Reshaping a nanobody against a bacterial nuclear transport factor 2 family protein

The starting design is a 123-residue nanobody with no reliably predicted way of sitting on its target, a bacterial protein of the nuclear transport factor 2 family. All structures and binding effects here come from computation, not measurement.

Target sequence: MTKAKQFETAWRQLCRGDFTLLEEITDPSFQAKSQGIIVDLEAYKGIIKALTESIIIGPFRVIYEADEFLCVHRYSKFRNAEIFDASITAVSYKDQKIITQESRREELDYDPSEGQDWNWGDYE

Starting nanobody: EVQLVESGGGLVKPGGSLRLSCAASGRTSNKIFDAWFRQAPGKEREFVSAIFGDGSTVYADSVKGRFTISRDNAKNSLYLQMNSLRAEDTAVYYCAAGVLKTGTGFEANYWYWGQGTLVTVSS

Backbone model:
């Protein structure tokens, strides 16, 4: 399983309250950095889980993957609105464990599923 | 808009206790969590604790077992009980609310912040 597939799988399981894979692939010293805020693994788990109550996590796309680094793109949608985002997440590894991630997002003025072979219902 | 006002900071000796309060006012639709952060001089603002919509809580490793977050939804208030205080807990403590703002997406959780309340732990 590639780093990208492993990361996506861990994220989707985390959204369902299953932290097993995320904890297996992540170093206890993990830090997530976003918008000037740093959180540890426990806070990260809670925040991501809470966010999925309001959003659908769409498809991931690999921008770059290497031995100690992963960069992925993903789409997201509000469950109860036609509001769409794209984000890029950079993930750093040490000794095959995630030690940091950092993200940036952009609000889209279009539905990224239009004209594609997937729809938001596939990711419910 | 949401306004957050912290109170309860002060000077305390190591081993002592303080209880911080955060009063919220204004509209709070789409709130996903309430949290405490702290910032020591010369350091970045760091996570302390959060409480989520389902009532579950999380704590930074450095405060587990010593700090307890709680929320009173009827009073629109957030609390942090801090016990067994150490010199390393000296910081400005900030109340925060994470809200999904329409048009900003999930990673742009709009963070409302209070002004901070100073906690000094010193002999």
């Amino acid at each position: 399983m590639t780093k990208a597939k492993q990361f996506e799988t861990a994220w989707r399981q985390l959204c369902r309250g299953d932290f097993t894979l995320l904890e297996e692939i992540t170093d206890p010293s993990f830090q997530a950095k976003s918008q000037g805020i740093i959180v540890d693994l426990e806070a990260y788990k809670g925040i991501i889980k809470a966010l999925t109550e309001s959003i659908i996590i769409g498809p991931f796309r690999v921008i770059y993957e290497a031995d100690e680094f992963l960069c992925v793109h993903r789409y997201s949608k509000f469950r109860n609105a036609e509001i769409f985002d794209a984000s890029i997440t950079a993930v750093s590894y040490k000794d095959q464990k995630i030690i940091t991630q950092e993200s940036r997002r952009e609000e889209l003025d279009y539905d990224p599923s239009e004209g594609q072979d997937w729809n938001w219902g596939d990711y419910e | 808009e949401v306004q957050l006002v912290e109170s309860g900071g002060g000077l305390v000796k190591p081993g002592g206790s303080l209880r911080l309060s955060c009063a919220a006012s204004g509209r709070t639709s789409n709130k996903i969590f309430d949290a405490w952060f702290r910032q020591a001089p010369g350091k970045e603002r760091e996570f302390v604790s959060a409480i989520f919509g389902d009532g579950s809580t999380v704590y930074a490793d450095s405060v587990k077992g010593r700090f307890t977050i709680s929320r009173d939804n009827a009073k629109n208030s957030l609390y942090l009980q801090m016990n067994s205080l150490r010199a390393e807990d000296t910081a400005v403590y900030y109340c925060a609310a994470g809200v999904l703002k329409t048009g900003t997406g999930f990673e742009a959780n709009y963070w409302y912040w209070g002004q901070g309340t100073l906690v000094t732990v010193s002999s």

Residues are numbered sequentially along each chain, without an antibody numbering scheme. Each round makes replacements in the template, the best design so far.

Round 1. Problem: The binder's CDR3 loop takes L to D at position 100, where leucine has no assignable contacts. Is the variant predicted to hold the target more tightly? Solution: Seemingly not; its grip stays similar, and the template stands. Neither version settles into place, so contacts cannot explain the result.

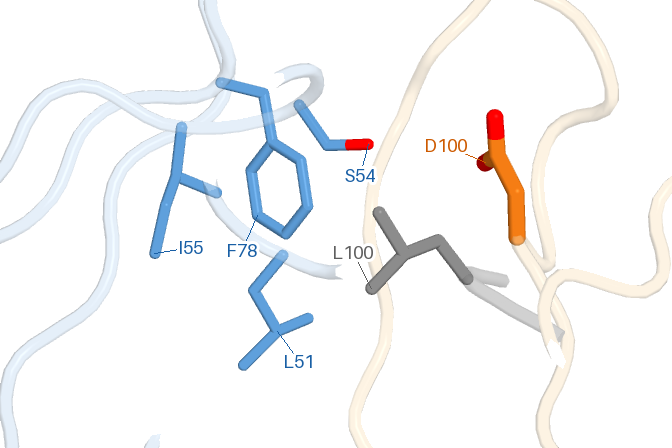
L to D at position 100, with the old side chain gray, the new one orange, and target L51, S54, I55 and F78 blue. Dashes in these pictures mark polar contacts in a single prediction; the text follows the consensus of the predictions, so the two can differ.

Round 2. Problem: Two CDR3 glycines without known partners change, G to H at position 103 and G to Y at position 105. Would the modelled variant bind less well than the template? Solution: No, about as well. The added rings bring no definite pose and are not kept.

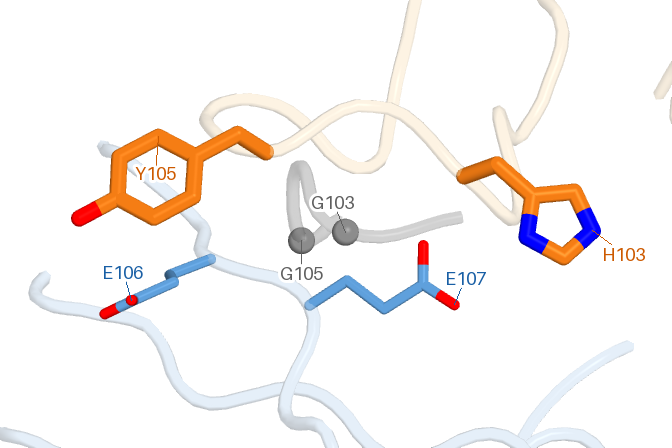
G to H at position 103 and G to Y at position 105, with target E106 and E107.

Round 3. Problem: If you try F to R at position 52, a CDR2 site with undefined contacts, what do you anticipate for binding? Solution: A predicted decline, so phenylalanine stays. A charge may suit this site poorly, but the placement is too uncertain to show why.

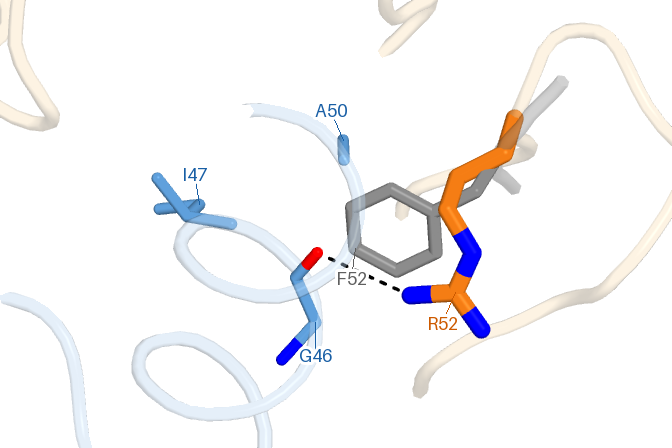
F to R at position 52, with target G46, I47 and A50.

Round 4. Problem: CDR3, still without clear contacts, takes G to D at position 103 and A to G at position 108. Can you tell whether predicted affinity improves? Solution: No, it is steady, and the template is unchanged. The pose remains unresolved.

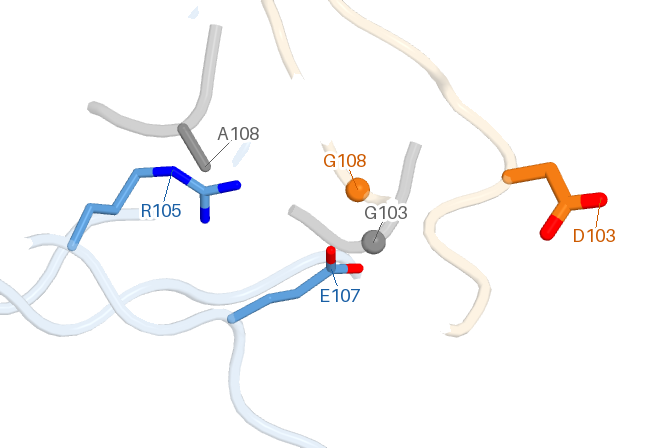
G to D at position 103 and A to G at position 108, with target R105 and E107.

Round 5. Problem: I to S at position 32 in CDR1 accompanies F to Q at position 52; neither old residue has established partners. Does the modelled grip tighten? Solution: Seemingly not; it loosens, and both are dropped. Losing hydrophobic surface may be the cost, though there is no dependable pose and neither replacement is tested alone.

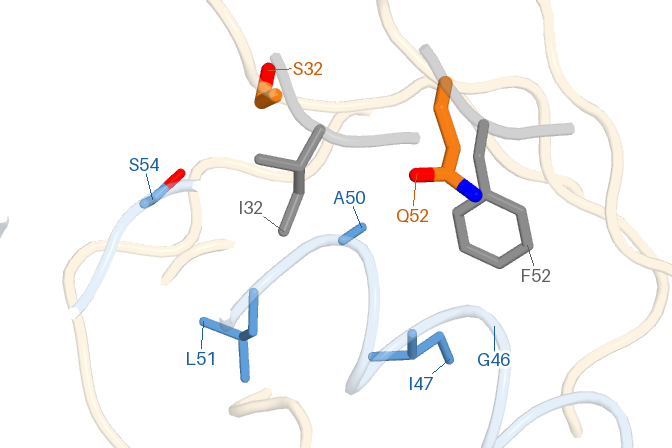
I to S at position 32 and F to Q at position 52, with target I47, A50 and L51.

Round 6. Problem: Two binder rings with uncertain contacts change, F to Y at position 33 and F to H at position 52. Would this variant be expected to bind less well? Solution: Yes, less well, so both phenylalanines remain. More polar rings may be unwelcome, but the unsettled pose cannot show which matters.

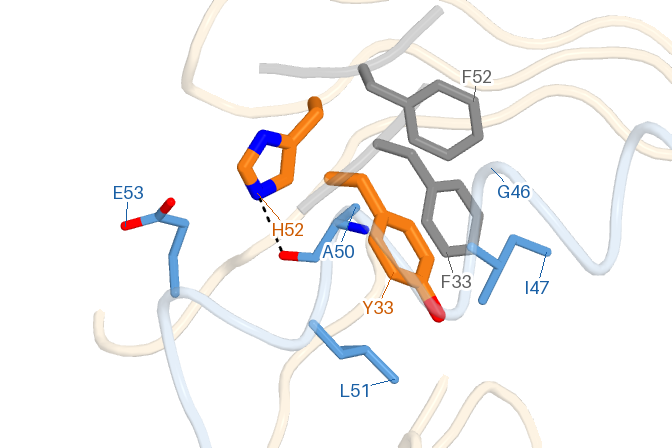
F to Y at position 33 and F to H at position 52, with target G46, I47, A50 and L51.

Round 7. Problem: What do you anticipate from F to A at position 52, which removes a ring whose partners are still undefined? Solution: Essentially no change in predicted binding, and the template stays. This still unplaced binder seems to tolerate a small nonpolar residue here better than a charged one.

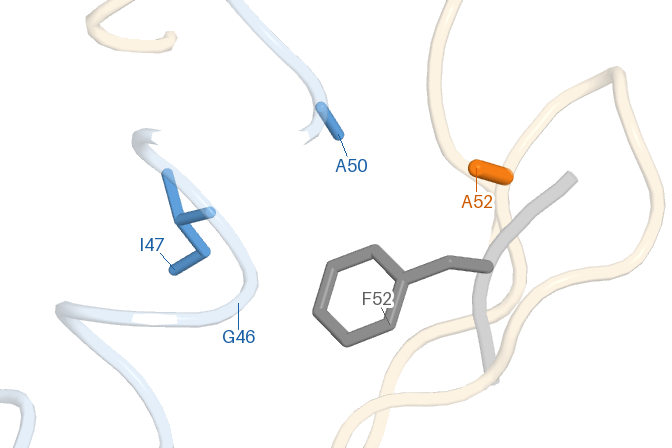
F to A at position 52, with target G46, I47 and A50.

Round 8. Problem: At two CDR3 sites without assignable contacts come T to P at position 104 and F to P at position 106. Does computed affinity improve? Solution: Yes, and this becomes the template. A credible pose emerges, although binder P104 only grazes target E107 and P106 has no lasting contact. Proline restricts the backbone, so the pair may work by shaping the loop; their separate shares are unknown.

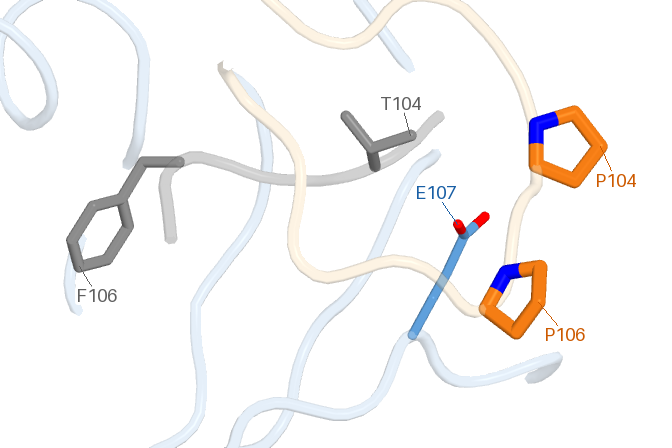
T to P at position 104 and F to P at position 106, with target E107.

Round 9. Problem: Binder K101 forms a salt bridge with target E107. Does K to R at position 101 tighten the predicted hold? Solution: Seemingly not; it stays similar, and lysine is retained. Arginine keeps the bridge and also rests against that glutamate, suggesting that either positive side chain serves.

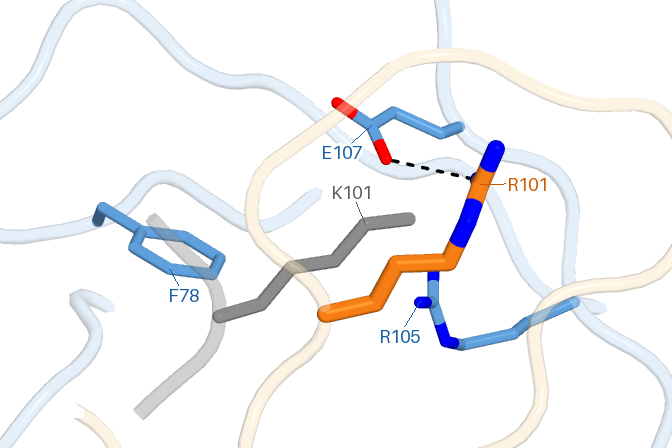
K to R at position 101, with target F78, R105 and E107.

Round 10. Problem: Binder L100 lies against target S54. Would L to I at position 100 weaken modelled binding? Solution: No, the variant is predicted to bind better and becomes the template. Isoleucine keeps S54 and adds target F78, perhaps because branching nearer the backbone fits beside that ring. Aspartate's neutral result here comes from a binder without a settled pose, which may have had no such packing to lose.

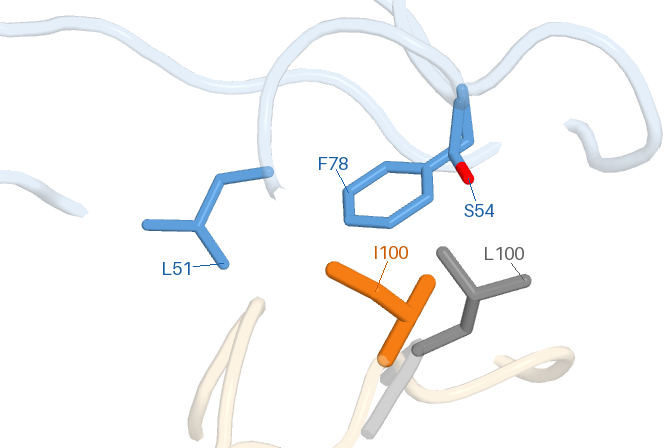
L to I at position 100, with target L51, S54 and F78.

Round 11. Problem: Binder Y110 in CDR3 has no persistent target contact. What do you expect from Y to R at position 110? Solution: A decline in predicted binding, so tyrosine stays. Arginine forms a salt bridge with target D85, but the binder shifts. The new charge pair may not repay that rearrangement, or tyrosine may support the loop's shape.

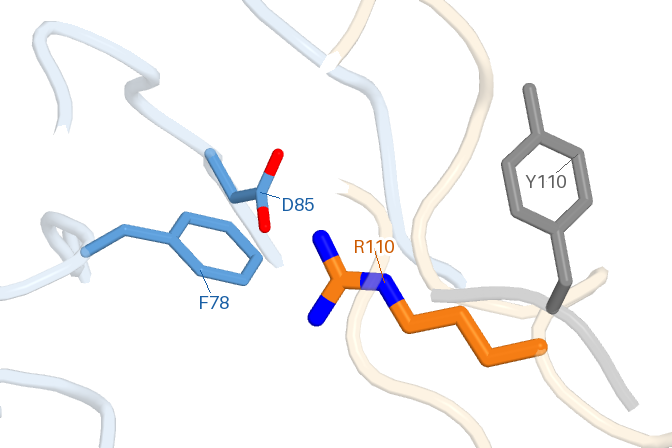
Y to R at position 110, with target F78 and D85.

Round 12. Problem: Binder F52 now rests on G46, I47 and A50 of a target helix. Could you say whether T in its place, F to T at position 52, improves predicted affinity? Solution: No, it drops sharply, and the template stands. The binder loses its defined pose. Small, polar threonine probably covers this nonpolar patch poorly; the tolerance of alanine is seen only before the pose settles.

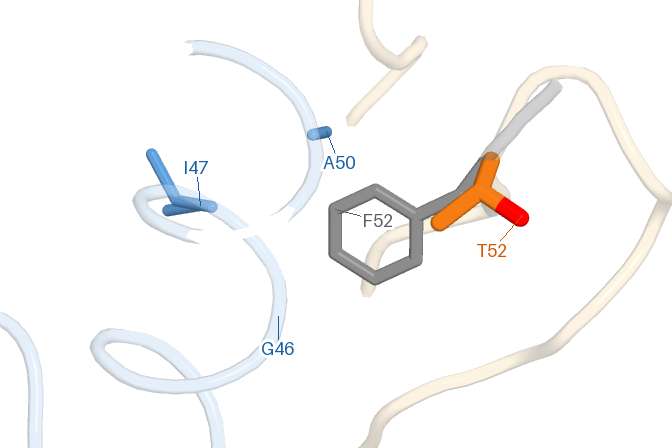
F to T at position 52, overlaid on the template's pose with target G46, I47 and A50.

Round 13. Problem: Against the same helical patch, does F to W at position 52 give a tighter modelled grip? Solution: Seemingly not; it loosens greatly, and phenylalanine is kept. Again no reliable pose remains. Being aromatic is evidently not enough, and the larger ring may not fit so close to the helix.

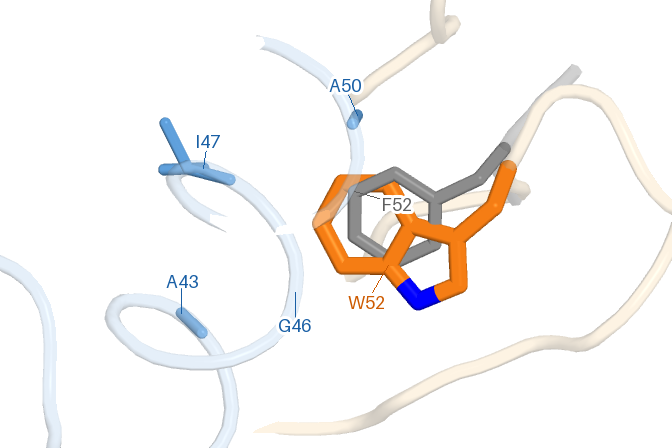
F to W at position 52, with target A43, G46, I47 and A50.

Round 14. Problem: The binder's E107 lightly brushes the target's own E107. Would E to D at position 107 make the nanobody bind less well? Solution: No, it is predicted to bind about as well, and glutamate stays. The shorter aspartate has no stable contact, and binder G105 loses its backbone hydrogen bond to target E107. Neither contact seems decisive in this template.

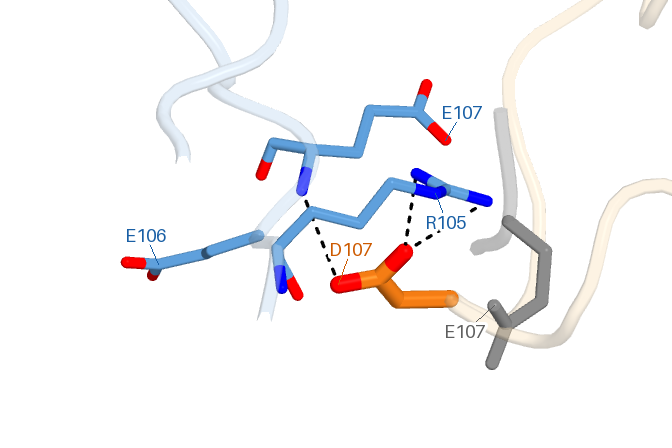
E to D at binder position 107, with target R105, E106 and E107.

Round 15. Problem: Binder K101 touches target I83 and makes its salt bridge with target E107, while binder N109 grazes target R105. What do you anticipate from K to H at position 101 with N to E at position 109? Solution: A predicted decline, so neither is kept. H101 only skims target R105 and E107, and E109 skims target Q35 and R105. The pose moves, taking binder V58 off target E42 and breaking the bond from binder G105 to target E107. The lost salt bridge is a plausible cause, but the replacements are not separated.

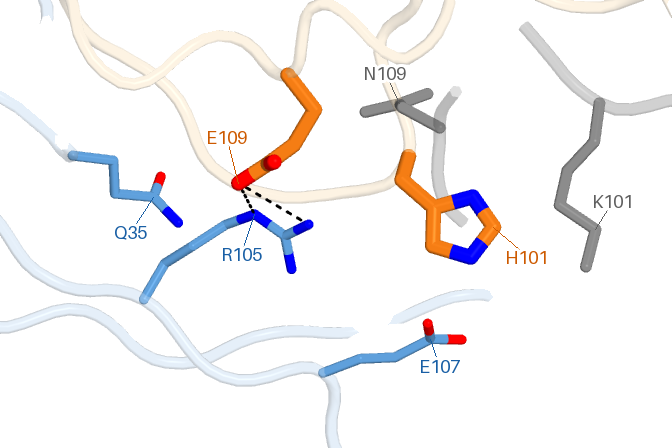
K to H at position 101 and N to E at position 109, with target Q35, R105 and E107.

Round 16. Problem: Binder N109 makes only glancing contact with target R105. Can you tell whether N to L at position 109 improves computed affinity? Solution: Yes, it improves, giving a new template. Leucine itself just brushes target I47, but the binder repositions. Its T102 now meets target F78 and I83, and its G103 gains a backbone hydrogen bond to target E107. Meanwhile, binder framework residues R45 and F47 lose their backbone bonds to target I38, and F47 leaves target V39. The benefit probably comes from this new seating more than from leucine's own contact.

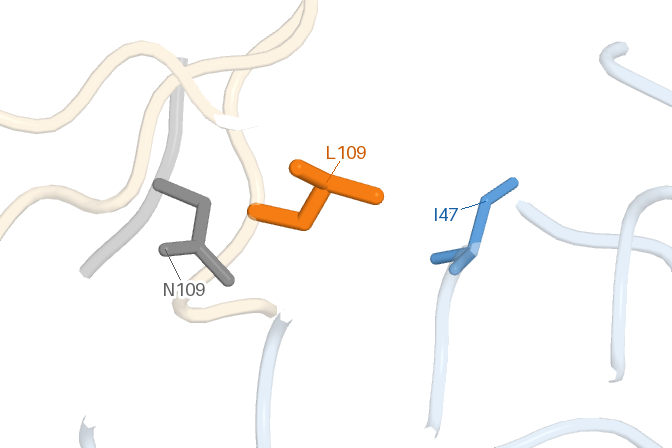
N to L at position 109, with target I47.

Round 17. Problem: Binder E107 now hydrogen-bonds to target S34 and leans on target Q35. Does E to R at position 107 strengthen the predicted hold? Solution: Seemingly not; it loosens, and the template stands. Arginine instead lies against target F78 and I83, with a backbone hydrogen bond to target E107. Binder G103 loses its bond to target E107, and binder P106 its backbone pairing with target R105. These losses may outweigh the new contacts.

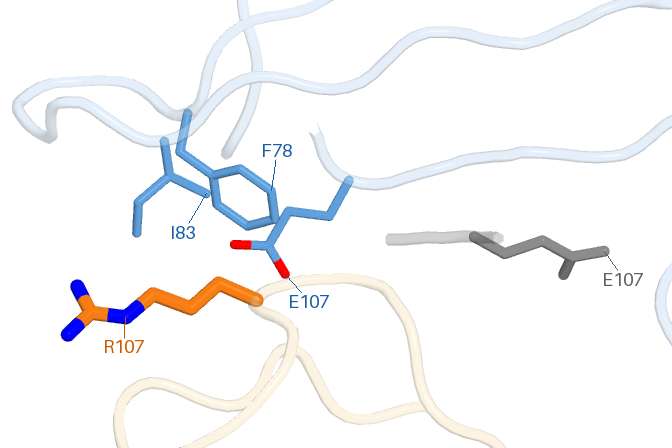
E to R at binder position 107, with target F78, I83 and E107.

Round 18. Problem: Binder P106 pairs backbone to backbone with target R105, and binder A108 scarcely reaches target D85 and R105. Would P to R at position 106 with A to Y at position 108 weaken modelled binding? Solution: No, the variant is predicted to bind better, and both are kept. Y108 lies against target D85 and R105, while the backbones of binder R106 and G105 bond to that of target E107. Binder V58 also gains contact with target A43, and binder E107 with target R105. A freer backbone and a broad ring may together fit the target's strands more closely, though neither can be credited alone.

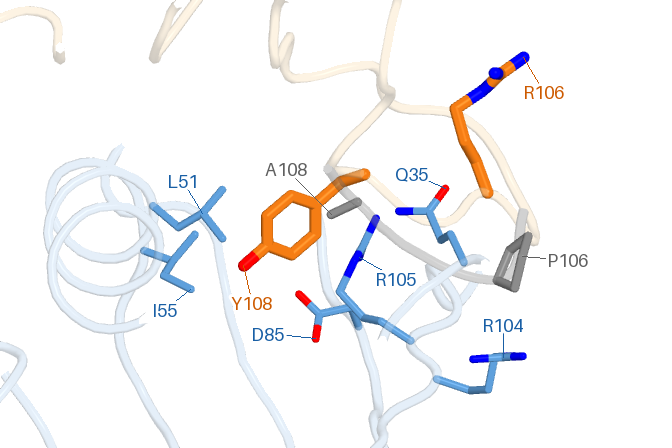
P to R at position 106 and A to Y at position 108, with target Q35, D85, R104 and R105.

The best design is that of round 18, carrying I100, P104, R106, Y108 and L109, all in CDR3. It is predicted to bind far better than the start, with moderate confidence in the modelled interface.

Final nanobody: EVQLVESGGGLVKPGGSLRLSCAASGRTSNKIFDAWFRQAPGKEREFVSAIFGDGSTVYADSVKGRFTISRDNAKNSLYLQMNSLRAEDTAVYYCAAGVIKTGPGREYLYWYWGQGTLVTVSS

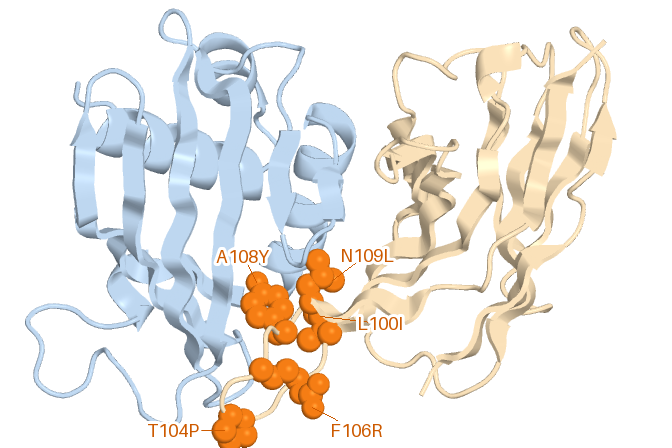
The final complex, with the target pale blue, the binder pale orange, and side chains that differ from the start as orange spheres.

What does this target want from a binder? The predictions favor nonpolar cover for its helix, with binder F52 on G46 and I47, F33 on I47, and I32 on A50 and L51. Binder F47 and V58 meet target A43, while binder F37, W111 and W113 gather around target I37. No alternative tried at position 52 beats phenylalanine.

In CDR3, they favor aliphatic side chains at 100 and 109, both ending up against target L51, with I100 and T102 covering target F78. They also favor a loop whose backbone at 103, 105 and 106 can hydrogen-bond to target E107, as it does with P104 and the R106 and Y108 pair in place. Lysine or arginine suits binder position 101, and an acidic residue suits 107.

The predictions argue against arginine, threonine or tryptophan at 52, arginine at 107 or 110, and histidine at 101 combined with glutamate at 109. On this surface, a new salt bridge or packing contact can still accompany weaker predicted binding, so each is best judged by what happens to the rest of the interface.